The target is the flagellar protein FliT from a Verrucomicrobiales bacterium.

Target sequence: MMKTDSTTTLLREWKRLSDAESTAITLRDWDELNRLLDEKSRLQGLLDDYEAEDYNAEGRALVSELINRTTLNQARLETEMTVVQGQIQDTDRAASNIRKVDQAYGAKPADNYWQTYS

Starting nanobody, numbered sequentially like the target: QVQLVESGGGLVQAGDSLTLSCAASGRTYTLFGVGWFRQHPGKEREFVASIGTGSGRTYYADSVKGRFTISRDDVKNMVYLQMNSLKPEDTAVYYCAASRLPGRSNNAEYYDYWGQGTQVTVSS

Predicted complex (target, then binder):
């Protein structure tokens, strides 16, 4: 298998994960979202070992598409976390309003991460 | 979109150590690799070191291997270049650079974003 075939295969899988990520955000399925983000991190790690010359024009187009999709997913996630936080504040759950939620994305400034969200 | 700002340069003596910092802001989640380049007076920029944002694997130019260490702090969106045993030939403007393309490259043309540079001067 040529290295350009390998990078294209990995990028197609990354695109599949990004599409599933969008669905998980819409459904507020945070467990599935976390699983998908772990898989994306693993794929990114595999791609780090390739050289820039191992991407052909199709591979570079896939990367551009993935960057656009990540941007959209990040924006939607931030919107959903704002809605969820507002719903928490509207309920009579004083003991849990500090939450701290076990949700990594609601507690972190997402635009400060370099790799786990891309 | 993405801004990179280097800091930590200065004038030091041969044998000294210096740490350069690169602060990234903006849409940093679109970046896949970060590297350091340097430009000697009158020369083209040359590769110094890179670190992968996924694996954390590091790569170094032969001229700095064993003396320089690249590292990152993902919480602070910082990348560092620890420079030990500095030599007069390390005198250059050091640039932080970042790529939207996964993988690694010693070639400056594969990096999409660049900082303004920070001067390192090593006197003999």

Every structure and binding outcome here is a computer prediction, and none comes from an experiment.

Q: What happens with T to P at position 30 (CDR1), S to T at 55 (CDR2) and S to R at 105 (CDR3)?

A: Predicted binding weakens sharply against the starting design. Binder T30 had rested against target I67, and binder S55 hydrogen-bonded to target D48. The mutant has no reliable placement, so no single swap can be blamed.

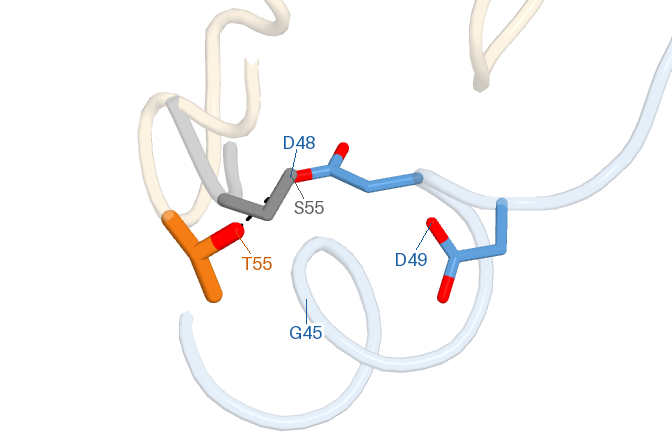
S to T at position 55 near target G45, D48 and D49, with the old side chain gray, the new one orange and target residues blue. In every panel, a dashed line is a polar contact in that particular model; only those that persist from model to model count as bonds in the text.

Q: How about T to I at position 30 with L to Y at 31?

A: This pair is predicted to weaken binding. The new tyrosine reaches target W14, Q44 and T70 and hydrogen-bonds to K40. However, the nanobody shifts: its I30 misses target I67, and its F32 leaves target W14 and Q44.

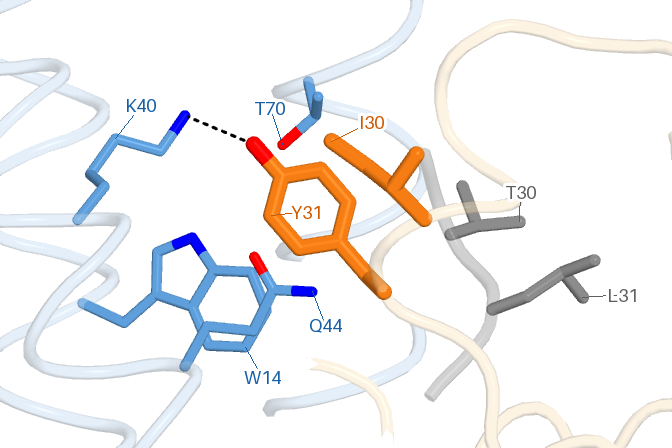
Swaps at 30 and 31 near target W14, K40, Q44 and T70, with the old binder overlaid on the new pose.

Q: What does G to N at position 103 do?

A: It is predicted to weaken binding greatly. The glycine made a backbone hydrogen bond with target L47, and the mutant cannot be placed with confidence. This stretch of CDR3 may need glycine's small size or backbone freedom.

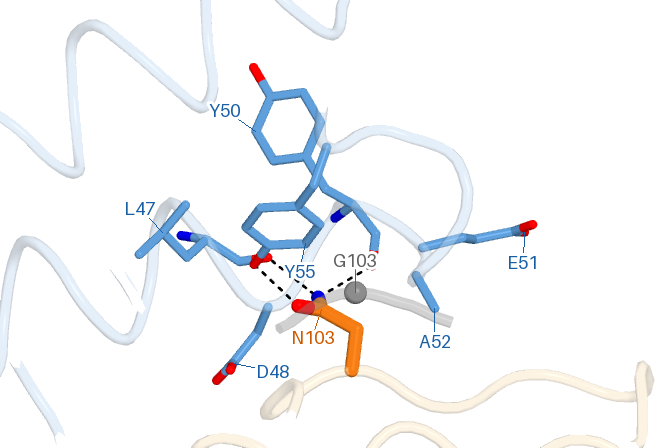
G to N at position 103 near target L47, D48 and Y50.

Q: What about R to I at position 57 and Y to T at 59, in CDR2?

A: Modelled binding drops steeply. No dependable pose emerges. Isoleucine cannot replace the salt bridge from binder R57 to target D49, a plausible cause, though position 59 changes too.

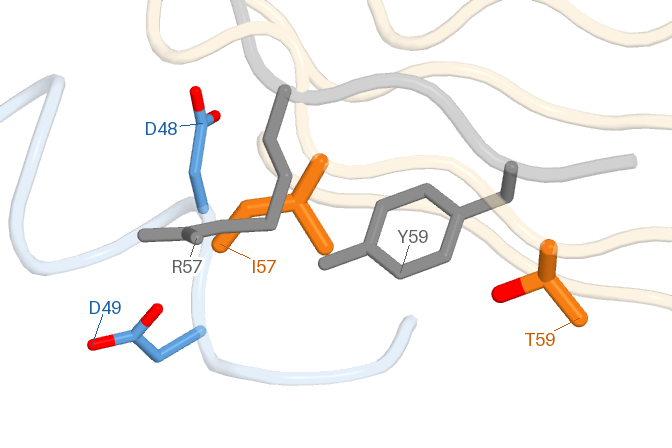
Swaps at 57 and 59 near target D48 and D49.

Q: How do Y to N at position 59, R to S at 104 and Y to M at 110 fare?

A: Together they are predicted to weaken binding. Serine gives up the arginine's salt bridge with target E51 and backbone bond with Y50, while methionine keeps the tyrosine's contact with target A52. The pose also moves, costing CDR1 contacts.

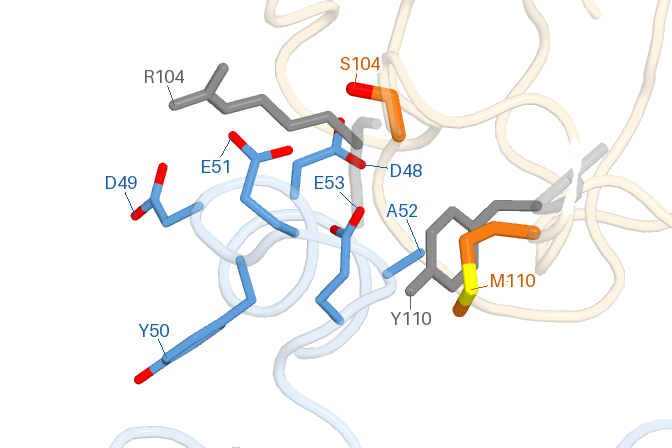
Swaps at 104 and 110 near target Y50, E51 and A52.

Q: What follows from S to G at position 55?

A: Weaker binding is predicted. Glycine keeps the backbone bond to target D48 but lacks serine's hydrogen-bonding hydroxyl. The nanobody shifts and loses contacts with target Q44 and I67, suggesting that a polar side chain here helps seat it.

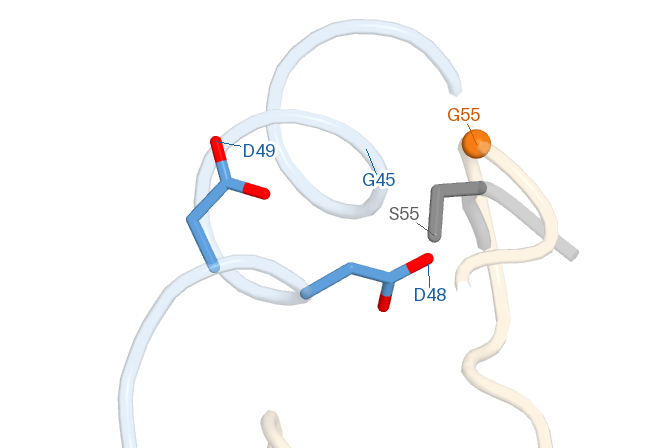
S to G at position 55 near target G45, D48 and D49.

Q: What about T to I at position 53, S to N at 55 and Y to E at 110?

A: The trio is predicted to strengthen binding and becomes the current lead. In a shifted pose, binder I53 trades a hydrogen bond to target Q44 for a backbone bond to D48. Binder N55 bonds to target G45, D48 and D49, and binder E110 adds a salt bridge with target R60. Any of these could contribute.

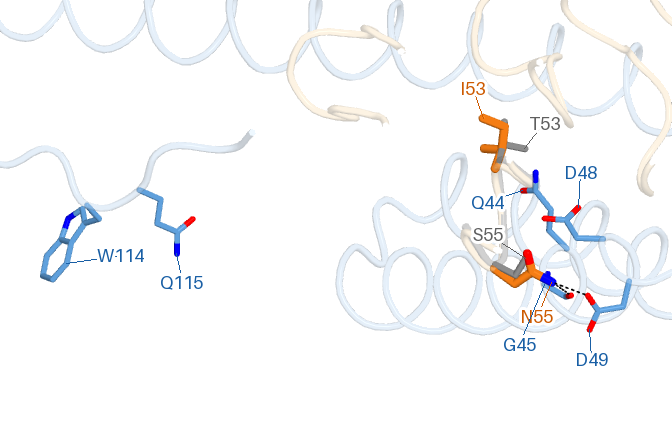
Swaps at 53 and 55 near target Q44, G45, D48 and D49.

Q: How does the current lead take R to K at position 27, P to R at 102 and S to R at 105?

A: Predicted binding falls heavily, and the placement becomes uncertain. Positions 27 and 105 only grazed the target, but binder P102 nestled against target L47, Y55 and V63. That largely nonpolar patch probably suits arginine poorly.

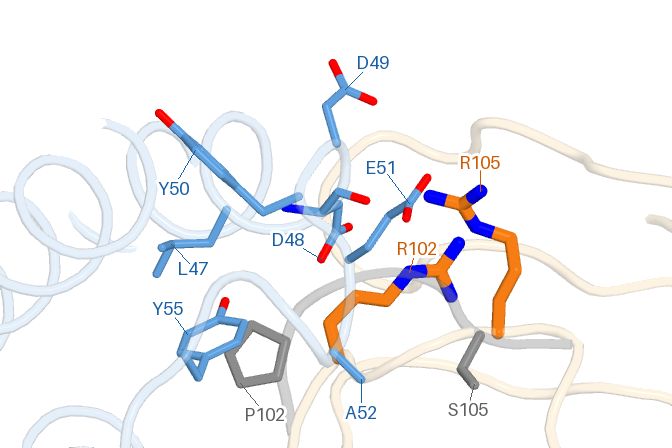
Swaps at 102 and 105, overlaid on the earlier pose near target L47, A52 and Y55.

Q: What does L to Y at position 31 do alone?

A: This swap is predicted to strengthen binding, and the mutant is now the current lead. The contacts do not explain why: leucine brushed target Q44, while tyrosine has no consistent partner. The earlier mutant containing this swap differed at several other positions, so context evidently matters.

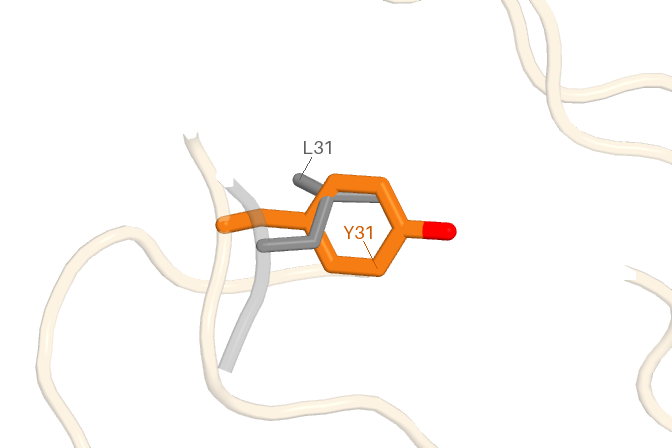
L to Y at position 31, with no target residue close enough to draw.

Q: What about G to A at position 54 with N to S at 55?

A: Stronger binding is predicted, and both swaps join the current lead. Alanine sets a methyl group against target Q44, replacing glycine's backbone bond to D48. The restored serine bonds to target D48 through both backbone and side chain. Binder F32, L101 and P102 also pick up contacts with target Q44, V63 and W14, respectively.

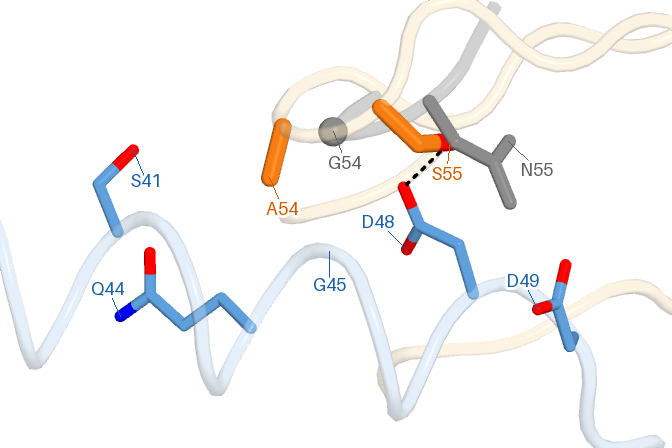
Swaps at 54 and 55 near target Q44, G45 and D48.

Q: What comes of A to L at position 54?

A: The change is predicted to weaken binding substantially. Leucine still meets target Q44 and adds a backbone bond to D48, but binder S55 loses contact with target G45. Space beside this helix is probably tight.

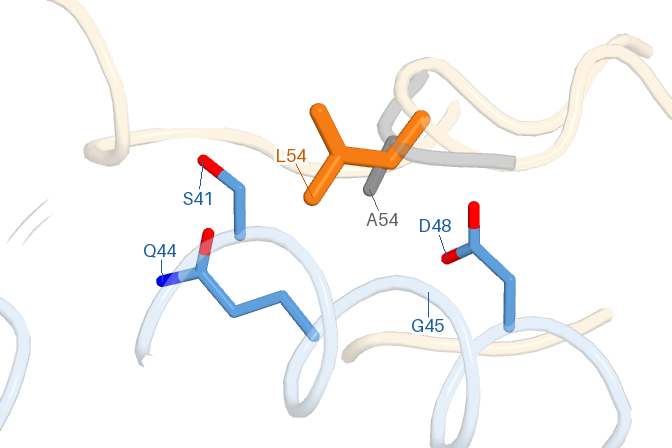
A to L at position 54 near target S41, Q44, G45 and D48.

Q: And A to R at position 54, L to A at 101 and R to W at 104?

A: Computed binding is far weaker. Arginine hydrogen-bonds to target Q44 and tryptophan preserves the backbone bonds at 104, but alanine abandons leucine's contacts with target A52, Y55, R60 and V63. Lost packing and bulk at 54 are both suspects.

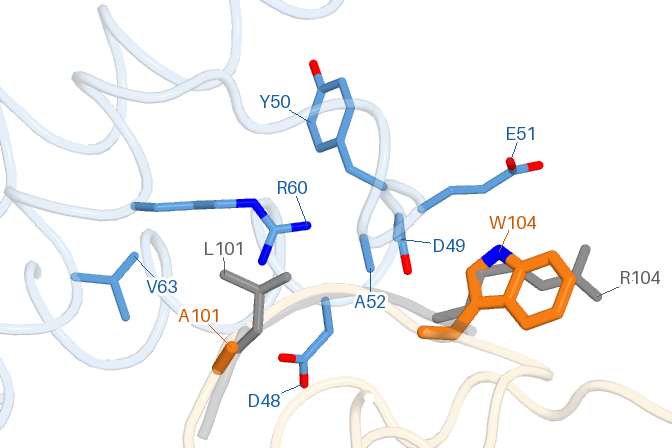
Swaps at 101 and 104 near target E51, A52, R60 and V63.

Q: How about A to Y at position 54 with R to T at 100?

A: These are predicted to weaken binding considerably. Tyrosine keeps the contact with target Q44, while threonine only skims target I67, where the longer arginine lay. The result fits a size limit at 54, without isolating it.

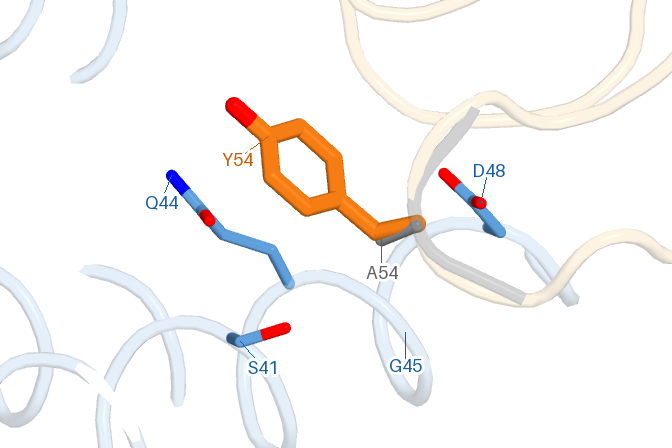
A to Y at position 54 near target S41, Q44, G45 and D48.

Q: What happens with G to Y at position 52, P to D at 102 and R to W at 104?

A: Expected binding is much weaker, with no trustworthy pose. Aspartate would bring charge to the proline's site against target W14, L47 and V63, and tyrosine might crowd target D48.

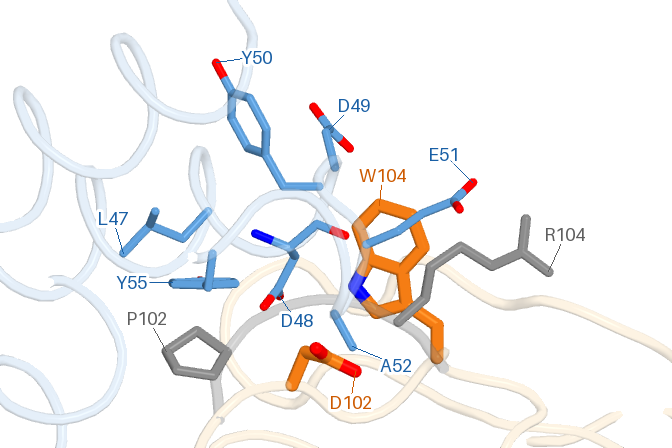
Swaps at 102 and 104, overlaid on the earlier pose near target L47, E51 and Y55.

Q: What does T to I at position 28, in CDR1, do?

A: It is predicted to weaken binding. Neither residue contacts the target consistently, so the cause is unclear, although the pose moves and binder S55 leaves target G45.

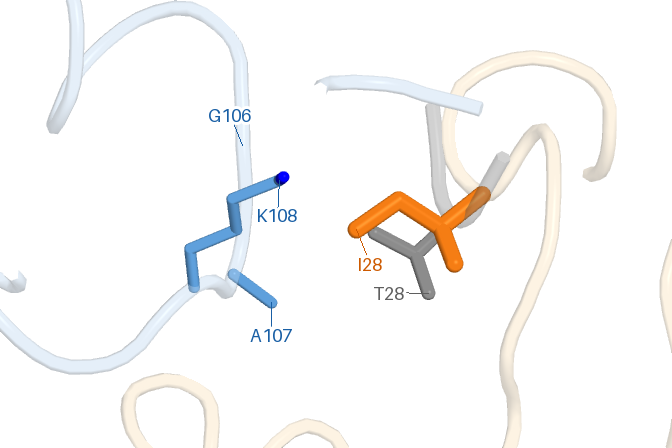
T to I at position 28 near target G106, A107 and K108.

Q: What about R to L at position 27 and R to K at 104?

A: A large loss of binding is predicted. Leucine settles against target T71, but binder Y29 loses that contact as the pose shifts. Lysine keeps the positive charge near target E51, yet drops the backbone bond with A52.

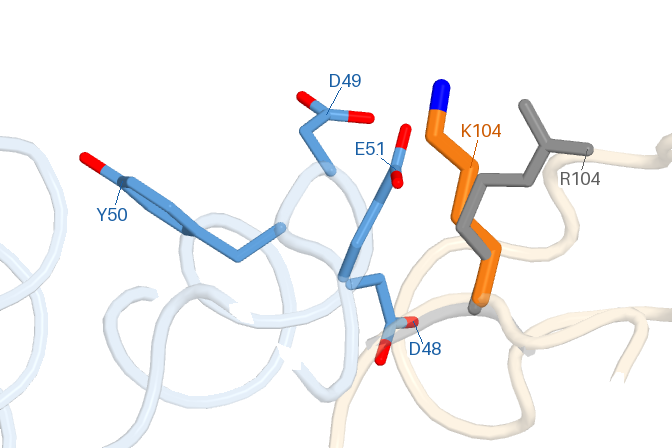
R to K at position 104 near target D49, Y50 and E51.

Q: How do I to Q at position 53, S to R at 105 and E to G at 110 fare?

A: They are predicted to weaken binding markedly. Glutamine remains peripheral and arginine gains contact with target A52. Glycine, though, removes the salt bridge with target R60, and binder R104 loses its backbone bond with target A52, so CDR3 may be less firmly anchored.

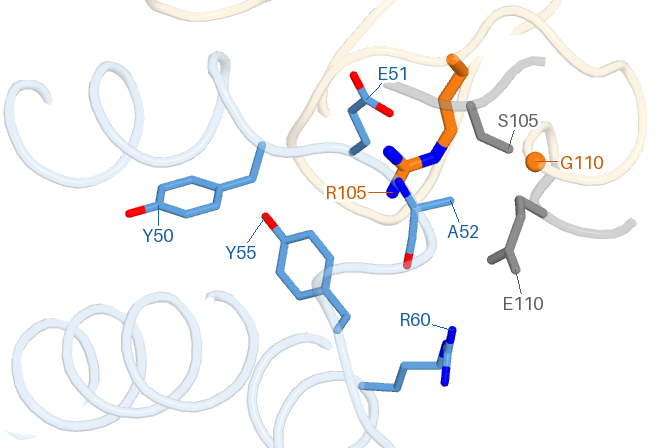
Swaps at 105 and 110 near target E51, A52 and R60.

Q: What about R to T at position 27, T to S at 28 and S to P at 105?

A: Predicted binding weakens a great deal. These positions had little or no target contact, but the pose shifts and CDR3 loses contacts with target W14, A52 and V63. Altered loop shape is a possible cause.

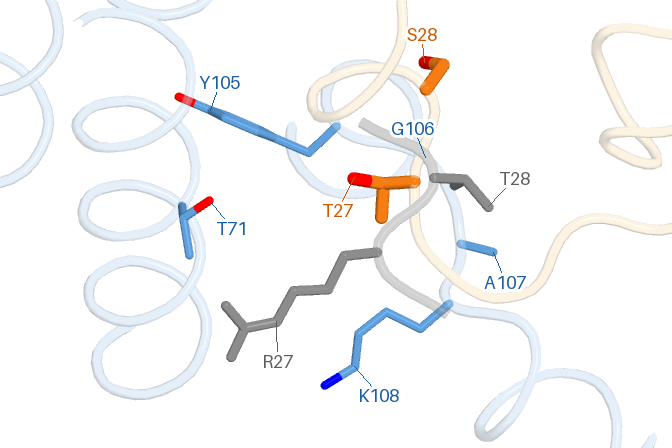
Swaps at 27 and 28 near target T71, Y105 and G106.

The best design overall carries L to Y at position 31, T to I at 53, G to A at 54 and Y to E at 110, with serine restored at 55. It is predicted to bind far more strongly than the start, with a confidently modelled interface.

Final sequence: QVQLVESGGGLVQAGDSLTLSCAASGRTYTYFGVGWFRQHPGKEREFVASIGIASGRTYYADSVKGRFTISRDDVKNMVYLQMNSLKPEDTAVYYCAASRLPGRSNNAEEYDYWGQGTQVTVSS

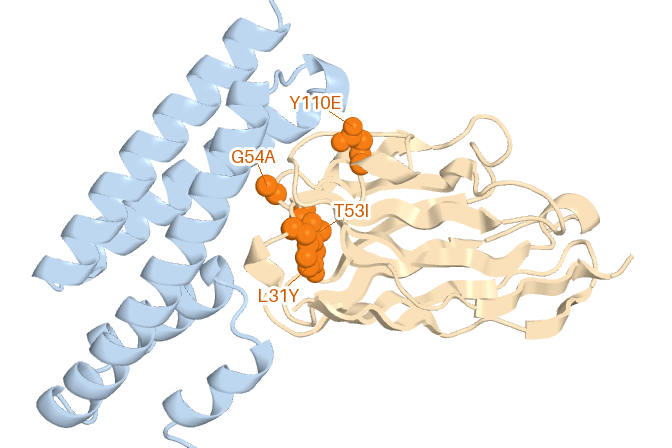
The final complex, with the target pale blue, the binder pale orange and side chains that differ from the start as orange spheres.

The predictions favor a binder that covers FliT's nonpolar surface and pairs with nearby charges. In CDR1, aromatic Y29 covers target T70, T71 and Q74, and F32 covers target W14, Q44 and I67. Tyrosine at binder position 31 helps for unexplained reasons. In CDR2, small A54 fits against target Q44, polar S55 bonds to target D48, and positive R57 pairs with target D49.

In CDR3, the favored arrangement has long R100 against target I67, nonpolar L101 and P102 around target V63, and glycine at 103. Binder R104 makes backbone bonds with target Y50 and A52, and negative E110 faces target R60.

The predictions disfavor bulk at binder position 54, glycine at 55 and asparagine at 103. Charge at 102, trimming 100 or 101, and removing either salt bridge also look risky, though those swaps appear only in combinations. Even positions with little contact, such as 28 and 105, call for caution.